How can an antibody grip a surface where a charged arginine, an aromatic tyrosine, a greasy methionine and exposed backbone lie side by side? Covering such a patch displaces water, so buried polar groups need new partners while nonpolar groups need a close fit. Here the patch belongs to an isochorismatase family protein from a Deltaproteobacteria bacterium, and the binder is an antibody Fv.

Target sequence: MRHANLLDRAQAALVLIDLQEGYRPALHAWERVVAASALLLRGARLLGVPLVVTEQYPRGVGHTASEVAAHFPPALTVVQKMTMSCCGAAQFMEQLRATGCRQVLVAGIETHACINQTVHDLVAAGYQVHVARDATSSRRRSDVEPAWEKMRVAGMLPTSSEQALLELVQSAEATEFKSLQRLLKETVLPPDPR

Starting design: VH: QVQLVQSGAEVKKPGSSVKVSCKASGGDFSKYGLSWVRQAPGQGLEYLGEVALMLAIENYNKKFKGRVTITADKSTSTAYMELSSLRSEDTAVYYCARDSDDEDDIYSALAYWGQGTMVTVSS VL: DVVMTQSPLSLPVTLGQPASISCRSSQSLLSASRINYLNWFQQRPGQSPRRLIYKASYRTSGVPDRFSGSGSGTDFTLKISRVEAEDVGVYYCMQEYSVILTFGQGTKLEIK

The two are predicted to dock like this:
Amino acid sequence: MRHANLLDRAQAALVLIDLQEGYRPALHAWERVVAASALLLRGARLLGVPLVVTEQYPRGVGHTASEVAAHFPPALTVVQKMTMSCCGAAQFMEQLRATGCRQVLVAGIETHACINQTVHDLVAAGYQVHVARDATSSRRRSDVEPAWEKMRVAGMLPTSSEQALLELVQSAEATEFKSLQRLLKETVLPPDPR
Amino acid sequence: QVQLVQSGAEVKKPGSSVKVSCKASGGDFSKYGLSWVRQAPGQGLEYLGEVALMLAIENYNKKFKGRVTITADKSTSTAYMELSSLRSEDTAVYYCARDSDDEDDIYSALAYWGQGTMVTVSS
Amino acid sequence: DVVMTQSPLSLPVTLGQPASISCRSSQSLLSASRINYLNWFQQRPGQSPRRLIYKASYRTSGVPDRFSGSGSGTDFTLKISRVEAEDVGVYYCMQEYSVILTFGQGTKLEIK
Repeated sequence: MRHANLLDRAQAALVLIDLQEGYRPALHAWERVVAASALLLRGARLLGVPLVVTEQYPRGVGHTASEVAAHFPPALTVVQKMTMSCCGAAQFMEQLRATGCRQVLVAGIETHACINQTVHDLVAAGYQVHVARDATSSRRRSDVEPAWEKMRVAGMLPTSSEQALLELVQSAEATEFKSLQRLLKETVLPPDPR
Repeated sequence: QVQLVQSGAEVKKPGSSVKVSCKASGGDFSKYGLSWVRQAPGQGLEYLGEVALMLAIENYNKKFKGRVTITADKSTSTAYMELSSLRSEDTAVYYCARDSDDEDDIYSALAYWGQGTMVTVSS
Repeated sequence: DVVMTQSPLSLPVTLGQPASISCRSSQSLLSASRINYLNWFQQRPGQSPRRLIYKASYRTSGVPDRFSGSGSGTDFTLKISRVEAEDVGVYYCMQEYSVILTFGQGTKLEIK
């Protein structure tokens, strides 16, 4: 018997939101967010978990960080949007529904902006939403905690990149476990700057 | 239909400033980027920068950094380009252009163009 | 800066014959999503530029199908299958991979 709050690889999709080069010079903890997001993406691919990726106005903000985009599957279509919530982009909802998922694992930026509004909309639409804290941030630390608390009140389930991937693989007996363990071992998440 | 109508031609002295306006109609003015591009007589196209109000984005070509300021007023649907410390080499037609608001063309840049404004810098 | 280099810069063509314009980028314009961020513009004499092709190969609505774009990465081509008198003007490639847009030098197409 398994609690419904644990991620199930047969029901989950990874949503990577707006992790774009334009934020590189300004985002708090950029290196950690990129490393954790790359870890999540690589783990999701290893475990067959579907991926949906968005970019906010890439014309003016740039494209998804190269460290993460290097691991995109070859058939990926990135959703371009102008809305804060990803749910305001019809193509995002089409891709998400096509996955058949009931659980959404969220990574990306900014915690208080597109993440916050997307999480609220996804919860309202009936999805179980998990947010990997180590794979999110904002330009200012002061914007992170209020958004985090607000999302929790809405029913968001906190997680981290490693925690999420271990739930998805479920057991050390899984075929992919040794490959996942190697991935976790080789990935170094930088500490936050102080 | 998206239409961009620019202010009229200007003659300026070296060292002064010029401010060209671009009034947009049709579509959502503040939602998508509005850019400025210039063309000196007999020459090619040169990008100056853009503003996108909804996202508070400003991007400037470093060649013009410090001399060009691009602004927009949502209430009048009008964008402005101001170029300071004018030199004779700044003599050009100045165009405003707007990105596409169409998902089908993947929001491609500079889809709609104004008629151009001739700025002549001479003593 | 991303440098865009066009060839030829001057292109005299006989009416009804094909024309081809080359554009080379100093860096790849192909995104991880396999989208090429290159546009083509036409500027007729005395007019503002107009977009012909977006994302390397897609025609803007209303552009005749005798215009086609191709290429990927750093090398791109605009082709006109049969040149008509109205095609006279200057053609520019432009990259939008970078947030700072850059144009090729332009190719002046003339009827000989």

None of these binders has been made or tested, and all structures and binding effects are predictions. Residues are numbered sequentially along each chain, with binder positions marked VH or VL. Each mutant is built from and compared with the reference, the best design so far.

## VL position 98

What does VL S98F do in CDR-L3? The mutant ranks better than the start and becomes the reference.

The serine has no stable target contact, and the phenylalanine only grazes target Arg59. Elsewhere, VH Tyr107 settles against target Tyr57 and Met82, while VH Tyr32 leaves Met82 and VH Ser35 and Asp99 lose polar links to Arg59. The benefit may therefore be indirect.

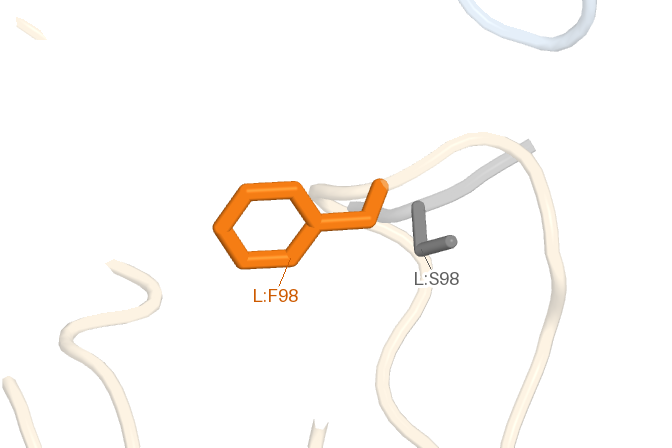
VL S98F, with the old side chain gray and the new one orange; target residues, blue in these close-ups, are too distant to appear here. Dashes in these pictures mark polar contacts in a single prediction; only those that persist from model to model count as bonds in the text.

## VH positions 31 and 59

How does VH K31L/N59Y fare? It scores far below the reference.

In CDR-H1, leucine gives up the lysine's faint contact with target Met82. In CDR-H2, tyrosine keeps the asparagine's hydrogen bond to the backbone of target Gly60, but the binder shifts. Despite some new contacts, VH Glu50 loses its hold on target Tyr57, and VH Tyr47 its bond to Arg59. The larger ring may force this movement, though neither replacement is tested alone.

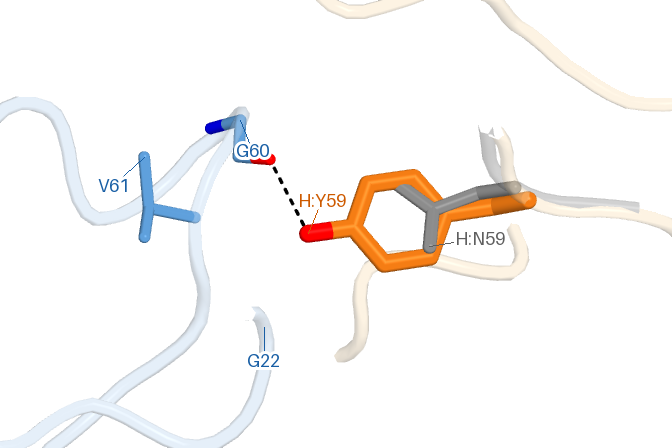
VH N59Y near target Gly22, Gly60 and Val61, with the old binder laid onto the new pose.

## VH position 34 and VL position 58

Does VH L34T/VL Y58N make a difference? It ranks about level with the reference, which stays.

These CDR-H1 and CDR-L2 positions make no lasting target contact before or after. VH Ala109 gains packing against target Arg59 and VL Tyr37 a hydrogen bond to target Gln80, without evident benefit.

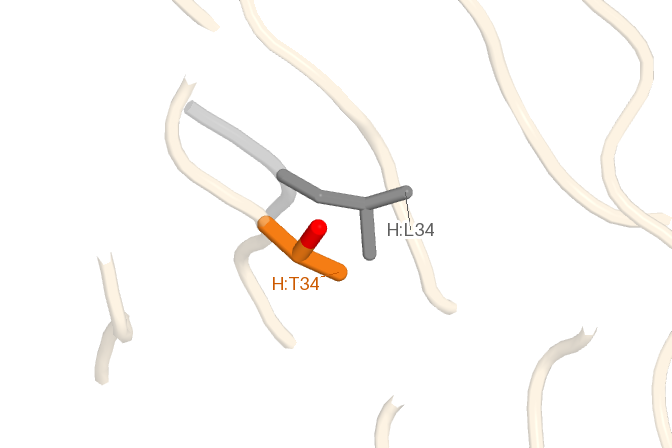
VH L34T, with no target residue near enough to draw.

## VL positions 32 and 34

What happens when CDR-L1 takes VL A32E/R34I? The pair is predicted to impair binding and is dropped.

Glutamate lies against target Ala69 and Phe72, as alanine does, while isoleucine trades the arginine's glancing contact with target Pro74 for one with Ala75. A carboxylate beside nonpolar residues could be costly, but so could losing the arginine.

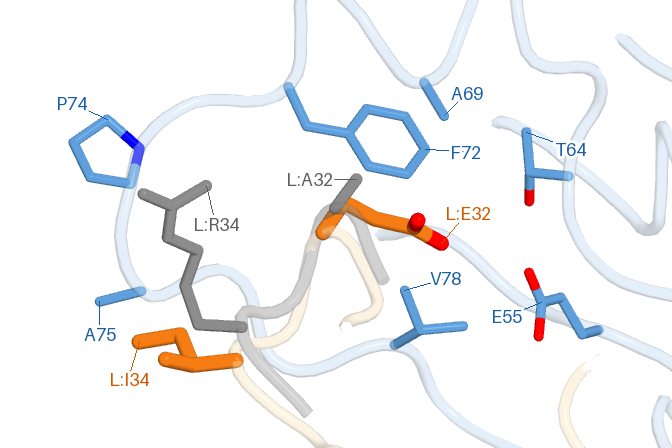
VL A32E/R34I with target Glu55, Thr64, Ala69, Phe72, Pro74, Ala75 and Val78.

## VH position 31

What about VH K31I alone? The mutant scores about the same, and the lysine is retained.

Isoleucine rests against target Met82, which lysine only brushes, yet this nonpolar match brings no clear gain. Such tolerance hints that VH N59Y is the more damaging half of the earlier pair, although leucine and isoleucine need not behave alike.

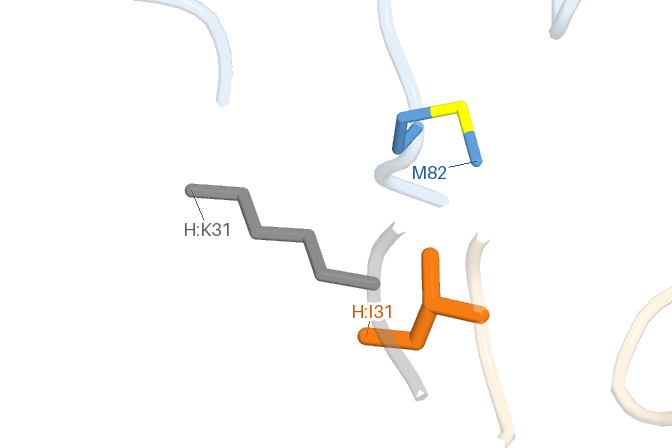
VH K31I beside target Met82.

## VL position 99

How does CDR-L3 respond to VL V99Q? This mutant ranks far worse, so valine stays.

Valine sits against target Gly60 while its backbone hydrogen-bonds to target Arg59. Glutamine only skims both, and new contacts from CDR-H3 do not compensate. A compact, branched side chain probably seats this loop better than a long, flexible one.

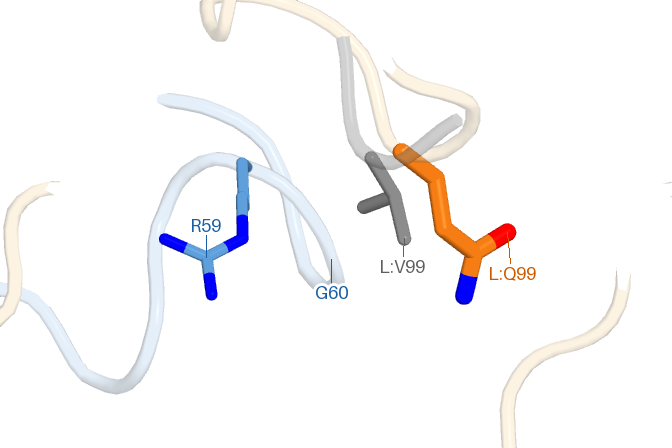
VL V99Q near target Arg59 and Gly60, with the old binder laid onto the new pose.

## VH position 55

What follows from VH L55Y in CDR-H2? It scores below the reference and is set aside.

Tyrosine keeps the leucine's packing against target Gln56, Tyr57 and Met82, adding hydrogen bonds to Gln56 and the Met82 backbone. However, VH Glu50 no longer packs against Tyr57, nor VH Met54 against Met82. The ring may disturb its neighbours at a cost that extra hydrogen bonds cannot repay.

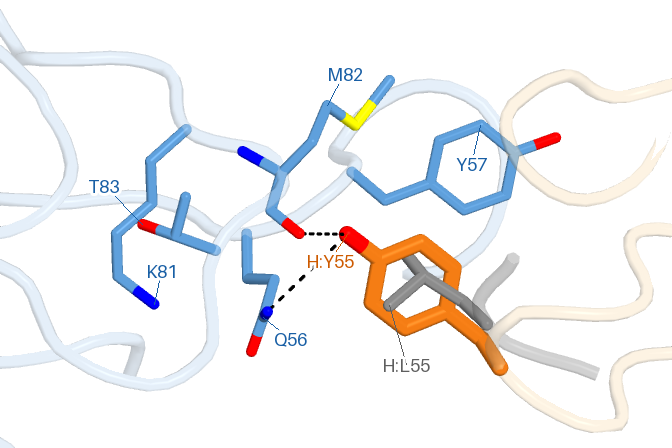
VH L55Y among target Gln56, Tyr57, Lys81, Met82 and Thr83.

## VH positions 52 and 111

Where does VH A52M/A111G land? It scores above the reference, and both replacements are carried forward.

In CDR-H2, methionine meets target Tyr57 as alanine does, plausibly covering more of the ring. VH position 111, in CDR-H3, has no stable target contact either way. VL Tyr37 gains a hydrogen bond to target Gln80, while VH Leu55 leaves Met82. Fuller packing is a reasonable explanation, but the glycine could also help by altering its loop.

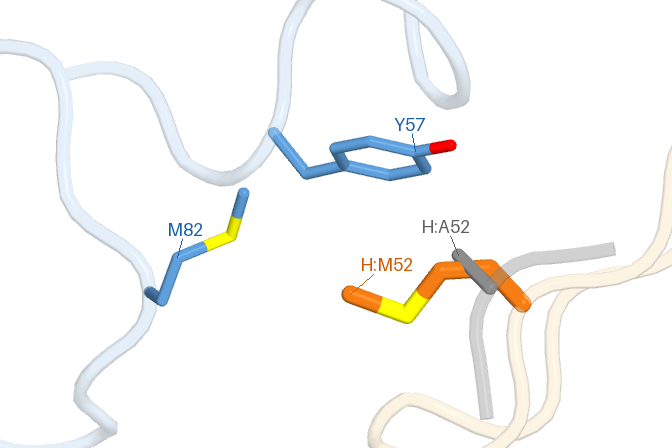
VH A52M with target Tyr57 and Met82.

## VH position 59 and VL position 37

What is the effect of VH N59I/VL Y37F? It is predicted to impair binding greatly, and the reference stands.

Isoleucine cannot make the asparagine's hydrogen bond to the target Gly60 backbone. In CDR-L1, phenylalanine still leans on target His63 but lacks the hydroxyl that bonds to Gln80. Both polar target groups may be left poorly satisfied, though their shares of the loss cannot be separated.

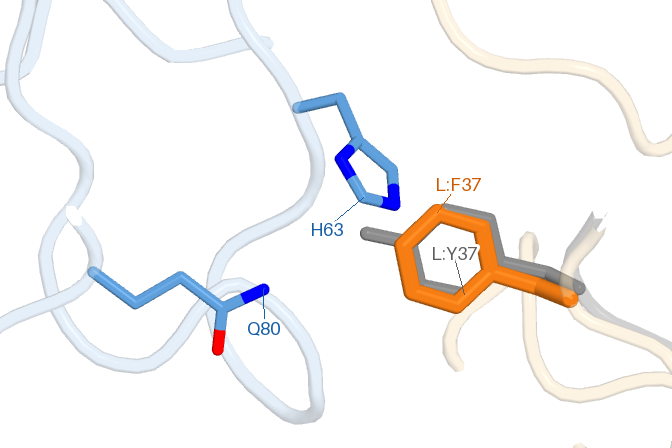
VL Y37F beside target His63 and Gln80.

## VL positions 32 and 101

How does VL A32F/L101D compare? Its ranking is essentially unchanged, and it is not adopted.

Phenylalanine contacts target Ser66, Ala69 and Ala70, whereas alanine contacts Phe72. In CDR-L3, aspartate swaps the leucine's packing against target Arg59 for a salt bridge, while VH Glu50 loses its own bridge to that arginine. These exchanges may simply cancel.

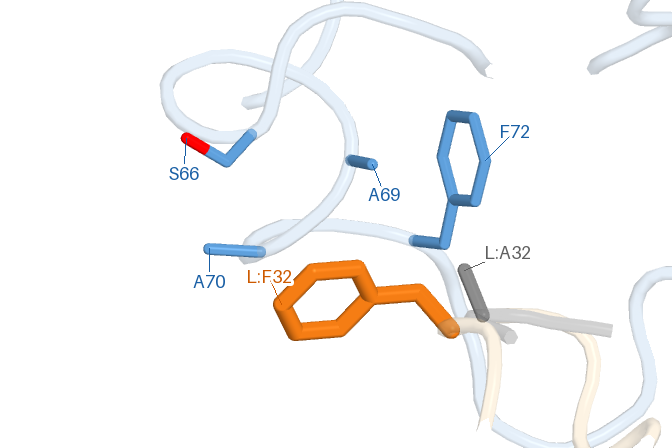
VL A32F with target Ser66, Ala69, Ala70 and Phe72.

## VH position 107 and VL position 99

What comes of VH Y107G/VL V99T? The mutant scores far below the reference and is discarded.

Glycine removes the CDR-H3 ring that lies against target Tyr57 and Met82, leaving a faint contact with Arg59. Threonine, shaped like valine, preserves both the backbone bond to target Arg59 and the packing against Gly60. The missing ring is thus the likelier cause, though it is not isolated.

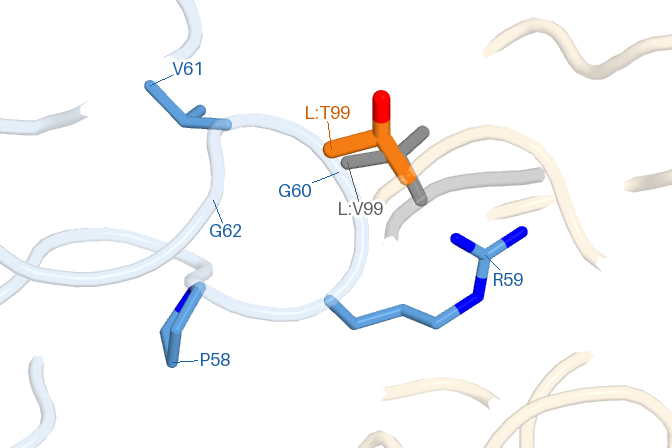
VL V99T with target Pro58, Arg59, Gly60, Val61 and Gly62.

## VH position 99 and VL position 60

Does VH D99E/VL T60A change anything? It is predicted to improve binding and becomes the reference.

The CDR-H3 aspartate hardly reaches target Tyr57 and Arg59. Glutamate, one carbon longer, both hydrogen-bonds to Tyr57 and packs against it, although VH Tyr47 loses its bond to Arg59. VL position 60, in CDR-L2, makes no lasting contact either way, so the added reach is the probable, if unproven, explanation.

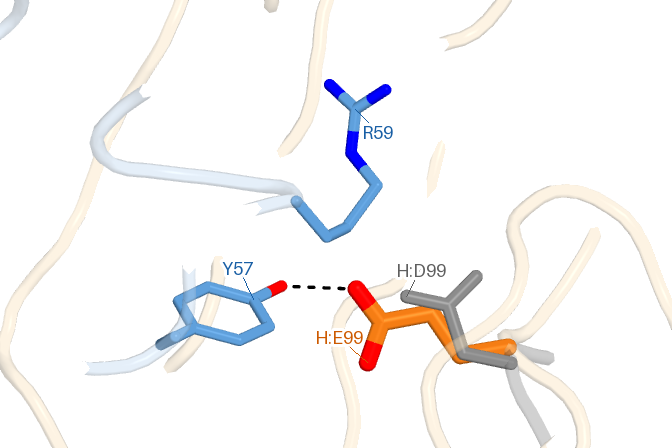
VH D99E beside target Tyr57 and Arg59.

## VH position 107 and VL position 97

Where does VH Y107P/VL Y97D rank? It ranks worse, and both tyrosines are kept.

Proline retains contact with target Met82 but loses Tyr57. The CDR-L3 aspartate keeps the packing against target His63 and adds hydrogen bonds to it, while VL Tyr37 leaves that histidine. Lost aromatic packing may outweigh the polar gains, but several other contacts change too.

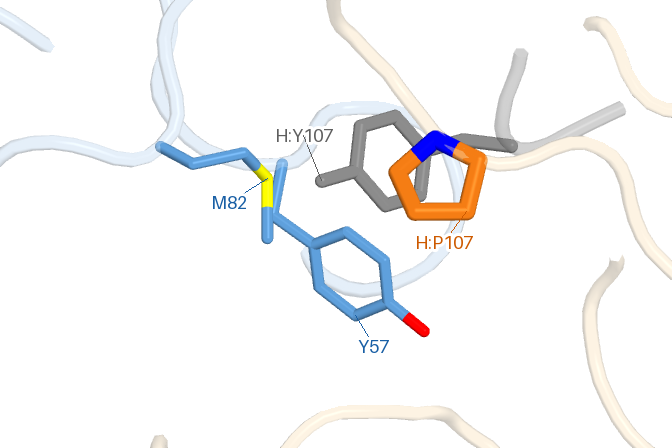
VH Y107P with target Tyr57 and Met82.

## VL position 96

What does shortening an acid with VL E96D do? Predicted binding stays about the same, and the reference holds.

Either CDR-L3 acid only brushes target Arg59, which may explain the indifference. A new backbone hydrogen bond from VL Phe98 to that arginine brings no clear advantage.

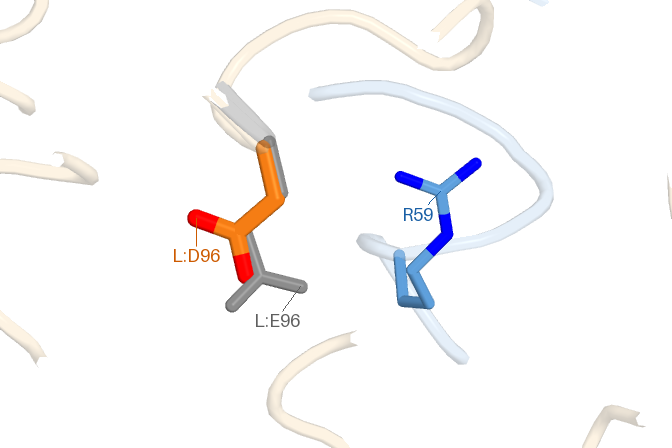
VL E96D near target Arg59.

## What the predictions favor

The best design carries VH A52M/D99E/A111G and VL T60A/S98F. It ranks far better than the start, and its interface is predicted with confidence.

Final design: VH: QVQLVQSGAEVKKPGSSVKVSCKASGGDFSKYGLSWVRQAPGQGLEYLGEVMLMLAIENYNKKFKGRVTITADKSTSTAYMELSSLRSEDTAVYYCARESDDEDDIYSALGYWGQGTMVTVSS VL: DVVMTQSPLSLPVTLGQPASISCRSSQSLLSASRINYLNWFQQRPGQSPRRLIYKASYRASGVPDRFSGSGSGTDFTLKISRVEAEDVGVYYCMQEYFVILTFGQGTKLEIK

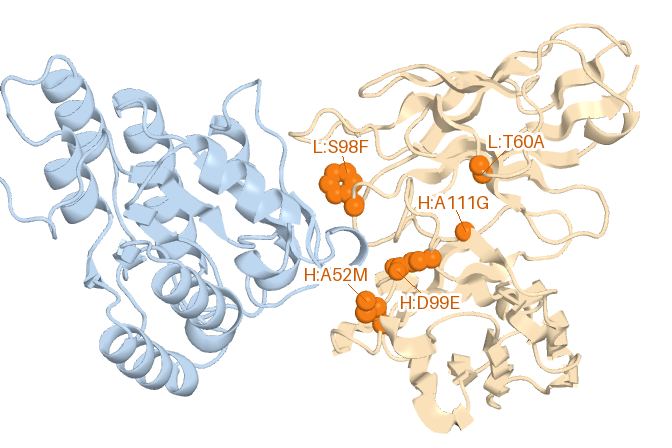
The final complex, with the target pale blue, the binder pale orange and side chains that differ from the start as orange spheres.

The predictions favor nonpolar cover for target Tyr57 and Met82, supplied by VH Met52, Met54, Leu55 and an aromatic ring at VH 107. Acids complete this region, with VH Glu50 and Glu99 hydrogen-bonding to Tyr57 and Glu50 also pairing with target Arg59. Around target Gly60, they favor a small hydrogen-bonding amide at VH 59 and a compact, branched residue at VL 99. VL Tyr37 and Tyr97 pack against target His63, with the former's hydroxyl reaching Gln80.

They disfavor tyrosine at VH 55 and glutamine at VL 99. Less directly, paired replacements argue against a bulky or nonpolar residue at VH 59, removing the ring at VH 107 or the hydroxyl at VL 37, and putting an acid beside target Phe72. An added hydrogen bond or salt bridge appears to be worth little when it displaces contacts that already fit.